Engineer: The target is a bacterial MEDS domain-containing protein, and the binder is an 87-residue minibinder.

Target sequence: MEVLHDVKLGTIQKGHVFYPFQQEEAYIRNLMLFIRGGLENKQHMLIVESMRNITKVKNRMNRLYTEEQLSSISLVDNFDYYFFHGDFNTQHILRAFQKDLSVIKNLNSSIRTWGHVEWVAEEPNSNLIKEFESIADDYVHQEGMLSVCAYQGNSLSSTMTETLEMLHQYVLTDEGFRLSMLYKRK

Starting binder: MEEKRYNANVIVEELDGDIVTIPIKNFTKEQLKLYLLSIKQDFIKDDNVKKITYKSDKIEKSVDLSGKSDKSELITKFIDDIIKEID

Co-folded model of the target and the binder:
């Protein structure tokens, strides 16, 4: 009998995670696990997410957590990041991220982040996405944060999926969690 | 210089009967169009959506996706029709 080493989202405290999700129910479950893990580790969570999913997550959080615990969770409409200044503006996204993190650092020096990355163009500008994720990876590494970047898997070409696996230390799926074998940093 | 602002609700009925209401508050026309295009992509890829309603003081449109095999086409027409009326 062979004992396999399990790498799970719940067992890591830092790293850059690519999540190409498929099923909305699994997505919400993984997000709720991420939130629980942050609370258990006394972290503040920045969650950049669609308003539809924010509504669902708020309902579950309000049933599970106290007001003090809820104060450790910042929910931000991902429209403000990815669409407010035009479709996927990398410089605006990075400035918004820095601004929100600076506010949170005044509250808690230990932070984890979850971002639902979106665009509207049929063929997204892959250079803008690569630039965003490359800069994000450097920052996640420098700060020692756990950071999840979630993508609707059906929106990704095989080429873009490969690129994103090169830029993230871990891959989360609806079914599991693994090291990215394409990641070349560290 | 005066820029028109838009308010609406997007009401999503899920297959299990849950209803999610998403407010749109004080958007510019360009912001509203980008938002509508973003949710179009989300709804096309979501198997749990039964019905979508867009409701403002001037526009009320719905699309029923129950048992439909051409969801992508129905959602695209629904969103495009709303965008045309905003223009």
């Amino acid at each position: 009998m062979e004992v396999l080493h399990d790498v799970k989202l719940g067992t890591i405290q830092k790293g850059h995670v690519f999540y190409p999700f498929q099923q909305e129910e699994a997505y919400i479950r993984n997000l709720m696990l991420f939130i629980r893990g942050g609370l258990e580790n006394k972290q503040h969570m920045l969650i950049v997410e669609s308003m539809r999913n924010i509504t669902k997550v708020k309902n579950r959080m309000n049933r599970l957590y106290t007001e003090e615990q809820l104060s450790s969770i910042s929910l931000v409409d991902n429209f403000d990041y990815y669409f407010f200044h035009g479709d996927f503006n990398t410089q605006h996204i990075l400035r918004a991220f820095q601004k929100d993190l600076s506010v949170i650092k005044n509250l808690n020096s230990s932070i984890r982040t979850w971002g639902h990355v979106e665009w509207v163009a049929e063929e997204p500008n892959s250079n803008l996405i690569k630039e965003f994720e490359s800069i994000a990876d450097d920052y996640v590494h420098q700060e020692g944060m756990l950071s999840v970047c979630a993508y609707q898997g059906n929106s990704l070409s095989s080429t873009m999926t490969e690129t994103l696996e090169m830029l993230h230390q871990y891959v989360l799926t609806d079914e599991g969690f693994r090291l990215s074998m394409l990641y070349k940093r560290k | 210089m005066e820029e028109k602002r838009y308010n609406a609700n997007v009401i999503v009925e899920e297959l299990d009967g849950d209803i999610v209401t998403i407010p749109i508050k004080n958007f510019t026309k360009e912001q509203l169009k980008l938002y509508l295009l973003s949710i179009k992509q989300d709804f096309i890829k979501d198997d749990n959506v039964k019905k979508i309603t867009y409701k403002s003081d001037k526009i009320e449109k719905s699309v029923d996706l129950s048992g439909k095999s051409d969801k992508s086409e129905l959602i695209t027409k629904f969103i495009d029709d709303i965008i045309k009326e905003i223009d």

What is the site like?

Analyst: The target offers a basic helical patch around R52 and K56, and a hydrophobic surface formed by F79, F83, F84 and V120. The binder's first two strands meet the basic patch, while its first helix covers the hydrophobic surface. All structures here are predicted, and every verdict on binding is computed from them rather than measured.

Engineer: What does I19T do in the first round?

Analyst: Predicted binding is essentially unchanged. Neither side chain at this second-strand position keeps contact with the target, and the starting design stays.

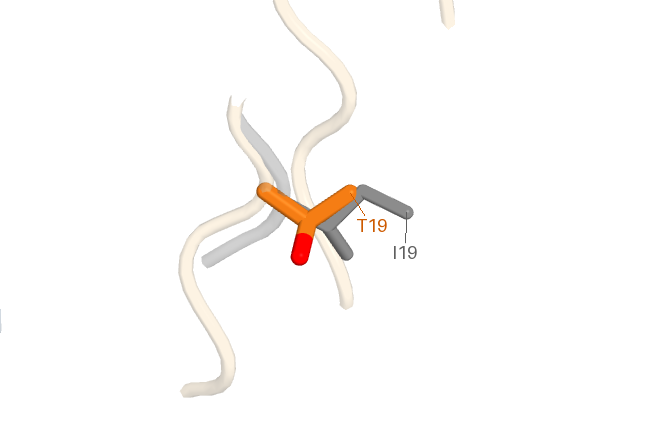
I19T, with no target residue near enough to draw; close-ups show old side chains in gray, new ones in orange and target residues in blue. Only one of the repeated predictions is pictured each time, with dashes for its possible hydrogen bonds; the text goes by what most predictions agree on, which may be fewer bonds.

Engineer: And T21I, on the same strand?

Analyst: It is predicted to be tolerated, without gain, and is not kept. Threonine grazes target T55, whereas isoleucine has no lasting contact. Binder K45 also leaves target N154.

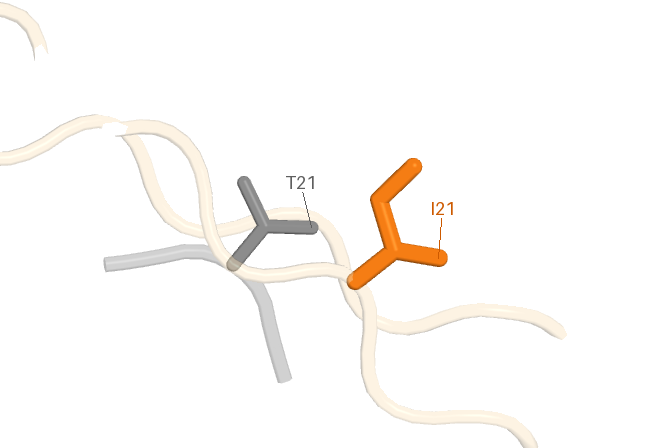
T21I, with no target residue close enough to show.

Engineer: What about E2K+D18F+K55I?

Analyst: Predicted binding is improved, making this the best design so far. On the second strand, F18 rests against target K56 and N59, where aspartate had no steady partner. Binder Q31 also gains a hydrogen bond to the backbone of target F84. Loop position 2 and third-strand position 55 stay out of contact, so F18 is a plausible contributor, though this round does not isolate it.

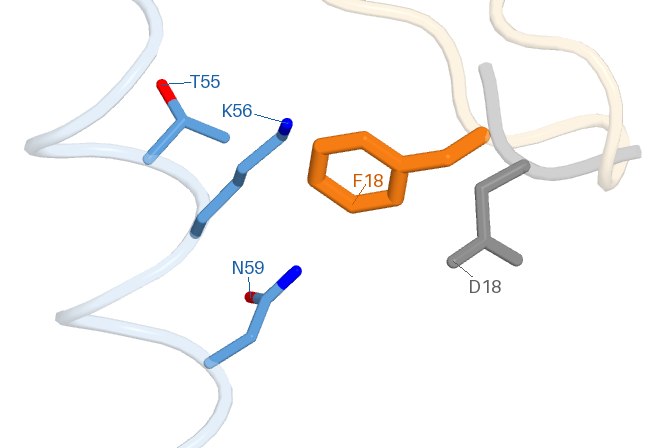
D18F with target T55, K56 and N59.

Engineer: With those three carried forward, how does D70N fare?

Analyst: It leaves predicted binding about unchanged and is dropped. This binder loop position engages the target with neither side chain.

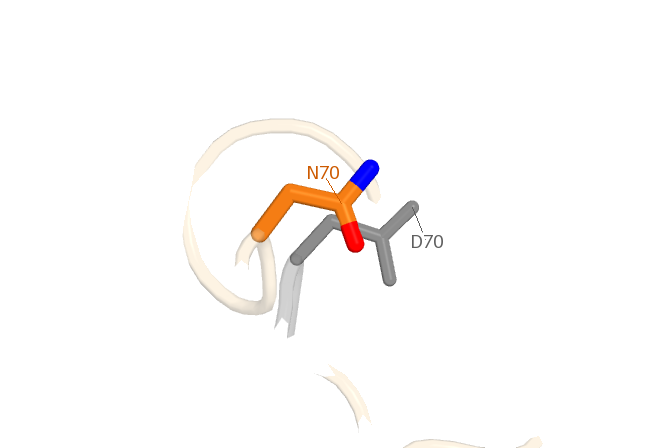
D70N, with no target residue within drawing range.

Engineer: E14Q+F27I+D42E?

Analyst: Predicted binding is greatly reduced, and the binder can no longer be placed reliably. Previously, first-strand E14 formed salt bridges with target R52 and K56, second-strand F27 lay against target F79, and first-helix D42 sat near the like-charged target E118. Lost attraction, lost aromatic packing or added repulsion could each contribute.

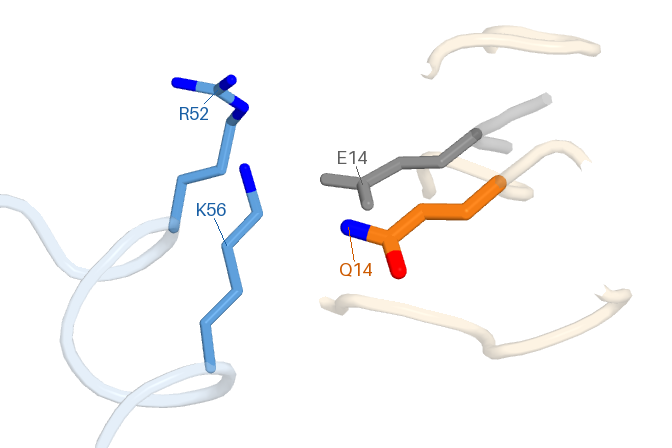
E14Q with target R52 and K56.

Engineer: What happens with Q31M, in the binder's first helix?

Analyst: It is predicted to be severely damaging, leaving the bound arrangement uncertain. Glutamine touches target F79 and F84 and hydrogen-bonds to the F84 backbone. Methionine has similar reach but lacks the amide, which may be part of the cost.

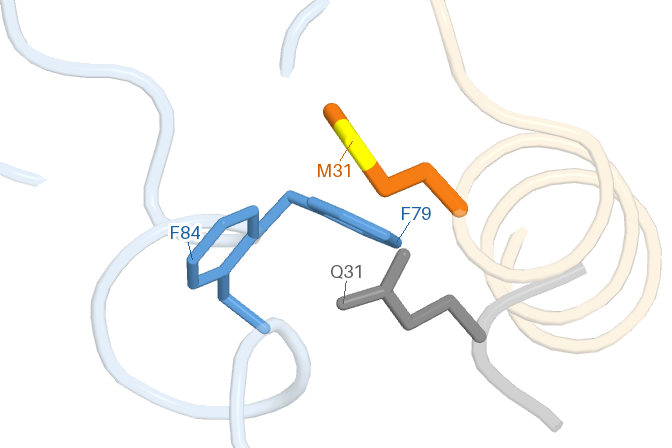
Q31M with target F79 and F84.

Engineer: And F18H?

Analyst: This is a poorer predicted binder. Histidine does not maintain phenylalanine's contacts with target K56 and N59, perhaps because a smaller, more polar ring settles less readily against the lysine's hydrocarbon stem.

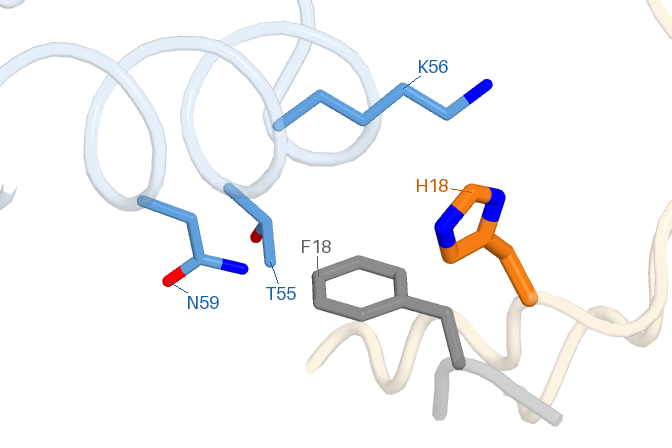
F18H beside target T55, K56 and N59.

Engineer: How about Q31V?

Analyst: Predicted binding is reduced. Valine still touches target F79 and F84, but the backbone hydrogen bond is gone. Together with methionine, it suggests that hydrophobic character cannot replace the amide here.

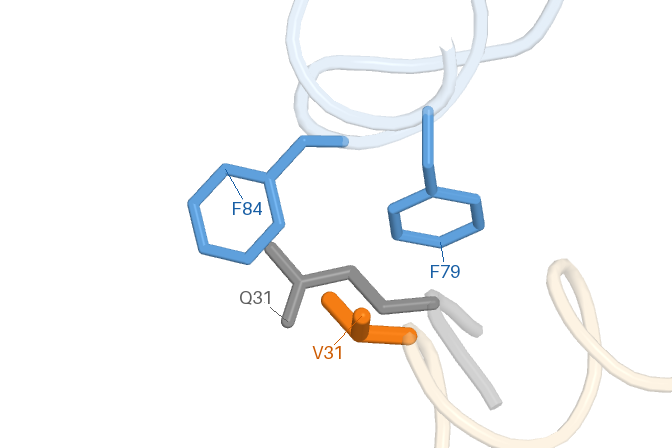
Q31V beside target F79 and F84.

Engineer: What comes of N7D+F18D+S38T?

Analyst: A far poorer predicted binder, with no dependable placement. First-strand N7 had no steady contact, but F18 lay against target K56 and N59, and first-helix S38 against target F83. Removing the ring or crowding F83 with a branched threonine might matter, but the effects cannot be separated.

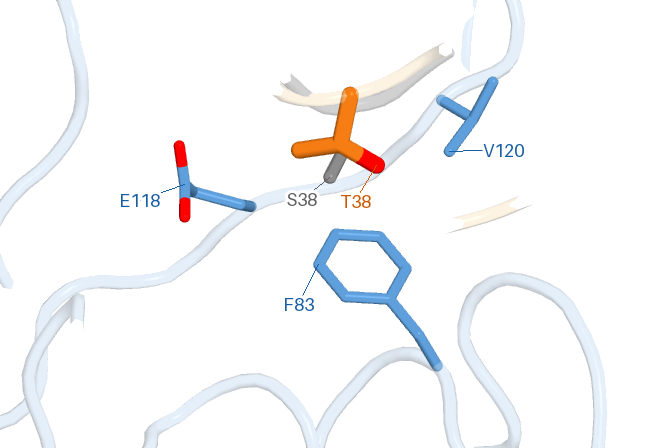
S38T with target F83, E118 and V120.

Engineer: F18K?

Analyst: That change is predicted to be damaging. The contacts with target K56 and N59 disappear, and binder V20 loses target R52. A positive charge is probably unwelcome beside this basic patch.

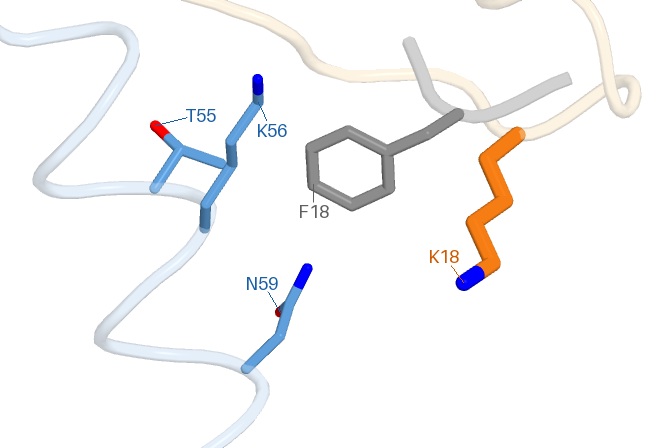
F18K with target T55, K56 and N59.

Engineer: What does E14S do?

Analyst: It sharply reduces predicted binding, and no trustworthy complex emerges. Short, neutral serine cannot replace glutamate's salt bridges to target R52 and K56. Those attractions appear to outweigh any repulsion from nearby target E24.

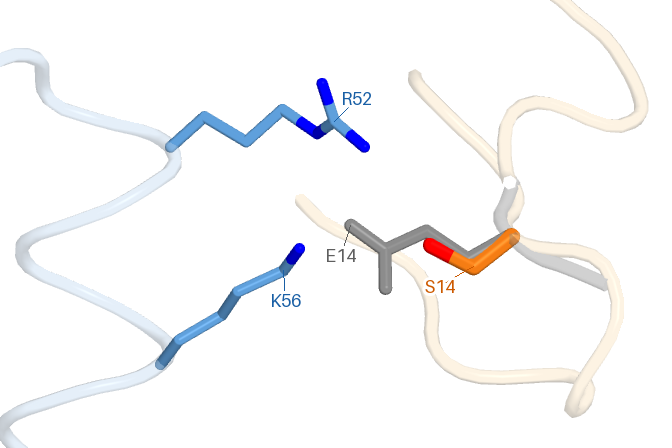
E14S, laid onto the earlier design's pose, with target R52 and K56.

Engineer: And I19T again, now on the design carrying E2K+D18F+K55I?

Analyst: Here it is predicted to be advantageous, and it is kept. Position 19 still has no steady contact with either side chain. Elsewhere, binder L34 gains target F83 while binder F18 loses target N59. These shifts do not clearly explain why the outcome differs from the first round.

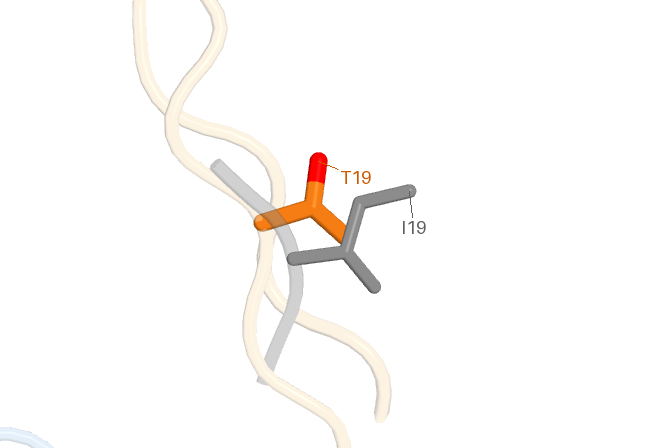
I19T, with no target residue near enough to appear.

Engineer: With T19 in place, what about F18D alone?

Analyst: Predicted binding is greatly reduced. Aspartate loses the ring's contact with target K56, and binder Q31 loses its hydrogen bond to target F84. Binder Q41 switches its hydrogen bond from the backbone of target W119 to that of V120. In this design, the ring seems to steady the wider interface.

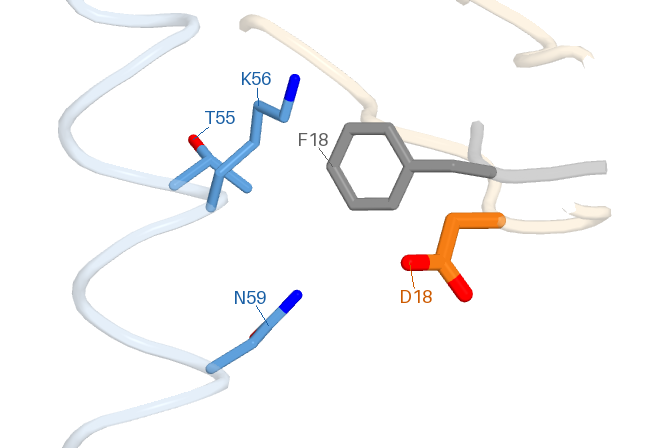
F18D with target T55, K56 and N59.

Engineer: F18T+F27A+D42I?

Analyst: The combination is predicted to be highly damaging. The smaller residues at 18 and 27 let go of target K56 and F79, respectively. I42 replaces a like-charge pairing with packing against target E118, but binder Q31 loses its hydrogen bond, and binder L34 and L37 lose target G86 and V120. Any electrostatic relief is apparently outweighed.

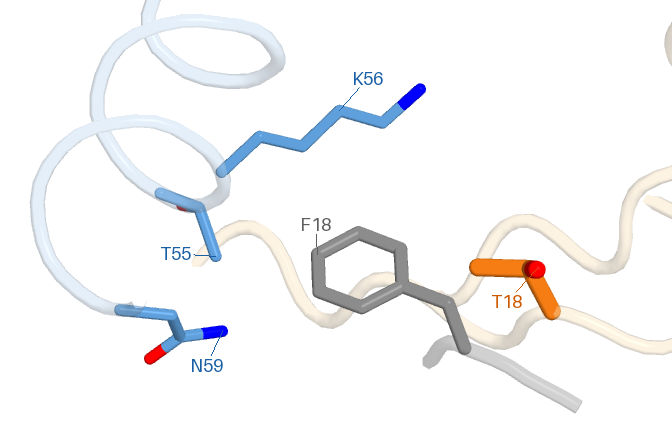
F18T with target T55, K56 and N59.

Engineer: How does F18D+I44V+N48G compare?

Analyst: It is a poorer predicted binder than the best design so far. Position 18 again loses target K56, and glycine removes loop residue N48's hydrogen bond to target E24. First-helix position 44 has no steady contact either way, though its neighbour F43 gains target R52. The drop is smaller than with F18D alone, so the accompanying changes may compensate in part.

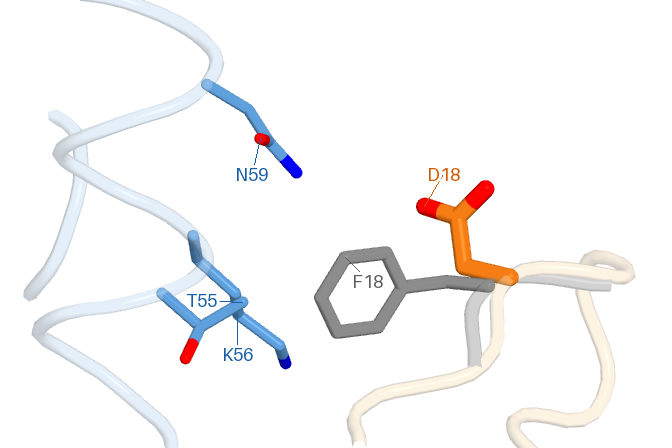
F18D beside target T55, K56 and N59.

Engineer: What about Y35R, in the first helix?

Analyst: Predicted binding is improved, and the change carries forward. Arginine retains tyrosine's contact with target F79 and adds a salt bridge to target D77. Its long stem and charged tip seem well suited to an aromatic ring beside an acid. Binder V20 and F27 also gain target M51 and F84, and binder Q41 hydrogen-bonds to target E118, although binder K45 loses its packing with target Q152 and its hydrogen bond to S155.

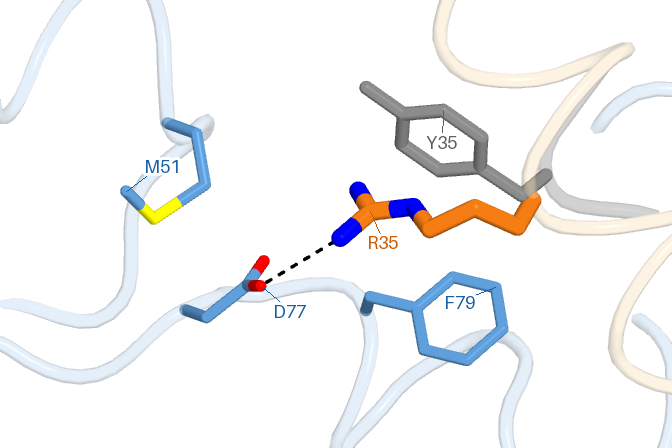
Y35R with target M51, D77 and F79.

Engineer: And F18L+L34V+F43L on top of that?

Analyst: Together they reduce predicted binding. The new leucines preserve the old contacts, L18 with target T55 and K56, and L43 with target R52. In the first helix, L34 reached target F79, F83, G86 and D87, but the shorter valine reaches only F83. Polar contacts shift too: binder Q41 loses its bond to target E118, while binder D42 gains a salt bridge to target R52. Lost packing at 34 is a plausible cause, but is not isolated.

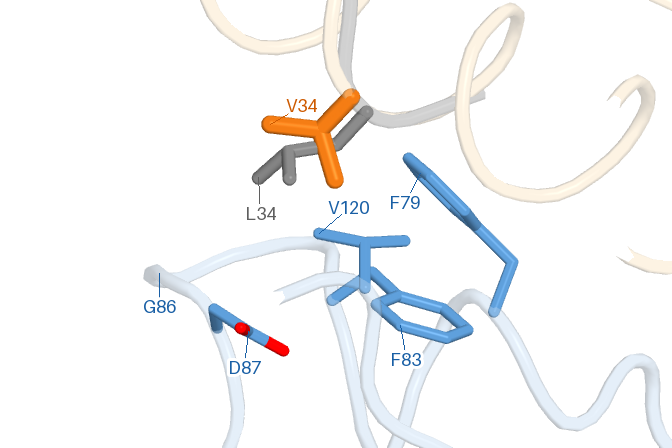
L34V with target F79, F83, G86, D87 and V120.

Engineer: What does F18D+T21I+T76V give?

Analyst: A better predicted binder, and all three changes are kept. D18 retains contact with target T55, gives up K56 and hydrogen-bonds to N59. Position 21 only brushes target M51 before and after, and second-helix position 76 stays out of contact. Aspartate now finds a polar partner it lacked earlier, suggesting that its value depends on the surrounding sequence, but no single change can take the credit.

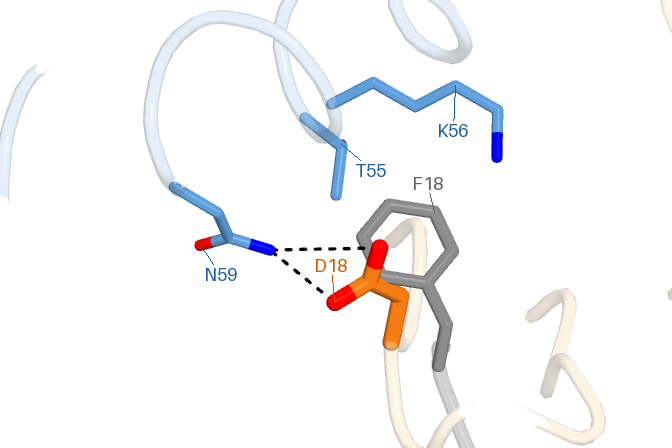
F18D shown with target T55, K56 and N59.

Engineer: Which design is best overall?

Analyst: That one, a far better predicted binder than the start. It carries E2K+I19T+T21I+Y35R+K55I+T76V, with position 18 back at its original aspartate.

Final binder: MKEKRYNANVIVEELDGDTVIIPIKNFTKEQLKLRLLSIKQDFIKDDNVKKITYISDKIEKSVDLSGKSDKSELIVKFIDDIIKEID

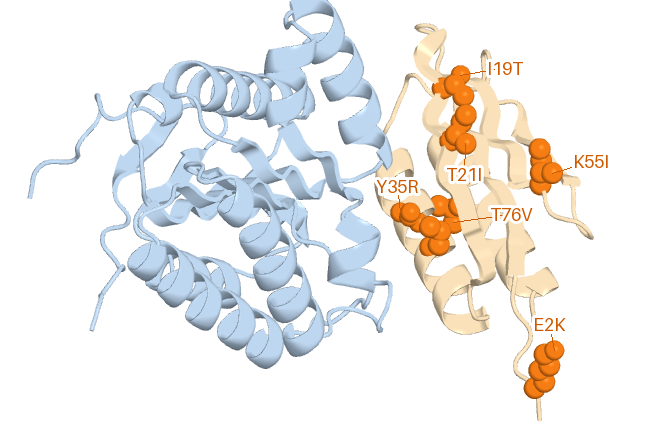
The whole final complex, with the target in pale blue, the binder in pale orange and side chains that differ from the start as orange spheres.

Engineer: So what does this target want from a binder?

Analyst: The predictions favor hydrophobic packing supported by well-placed polar groups. On the binder, that means glutamate at 14 facing target K56, glutamine at 31 bonding to the backbone of target F84, and arginine at 35 spanning target D77 and F79. They also favor keeping aromatic F27 and the full reach of L34 over the target's phenylalanines, though that evidence comes from combined changes. Binder V20 and I22 cover target M51, and L37 covers target V120, but none was varied.

Binder position 18 depends on context: phenylalanine is preferred in the intermediate designs, while aspartate serves in the final one, where it reaches target N59. The predictions argue against removing the charge at 14, replacing the amide at 31 with a hydrophobic group, shrinking the side chains over the aromatic patch, or placing lysine at 18 beside the target's basic helix.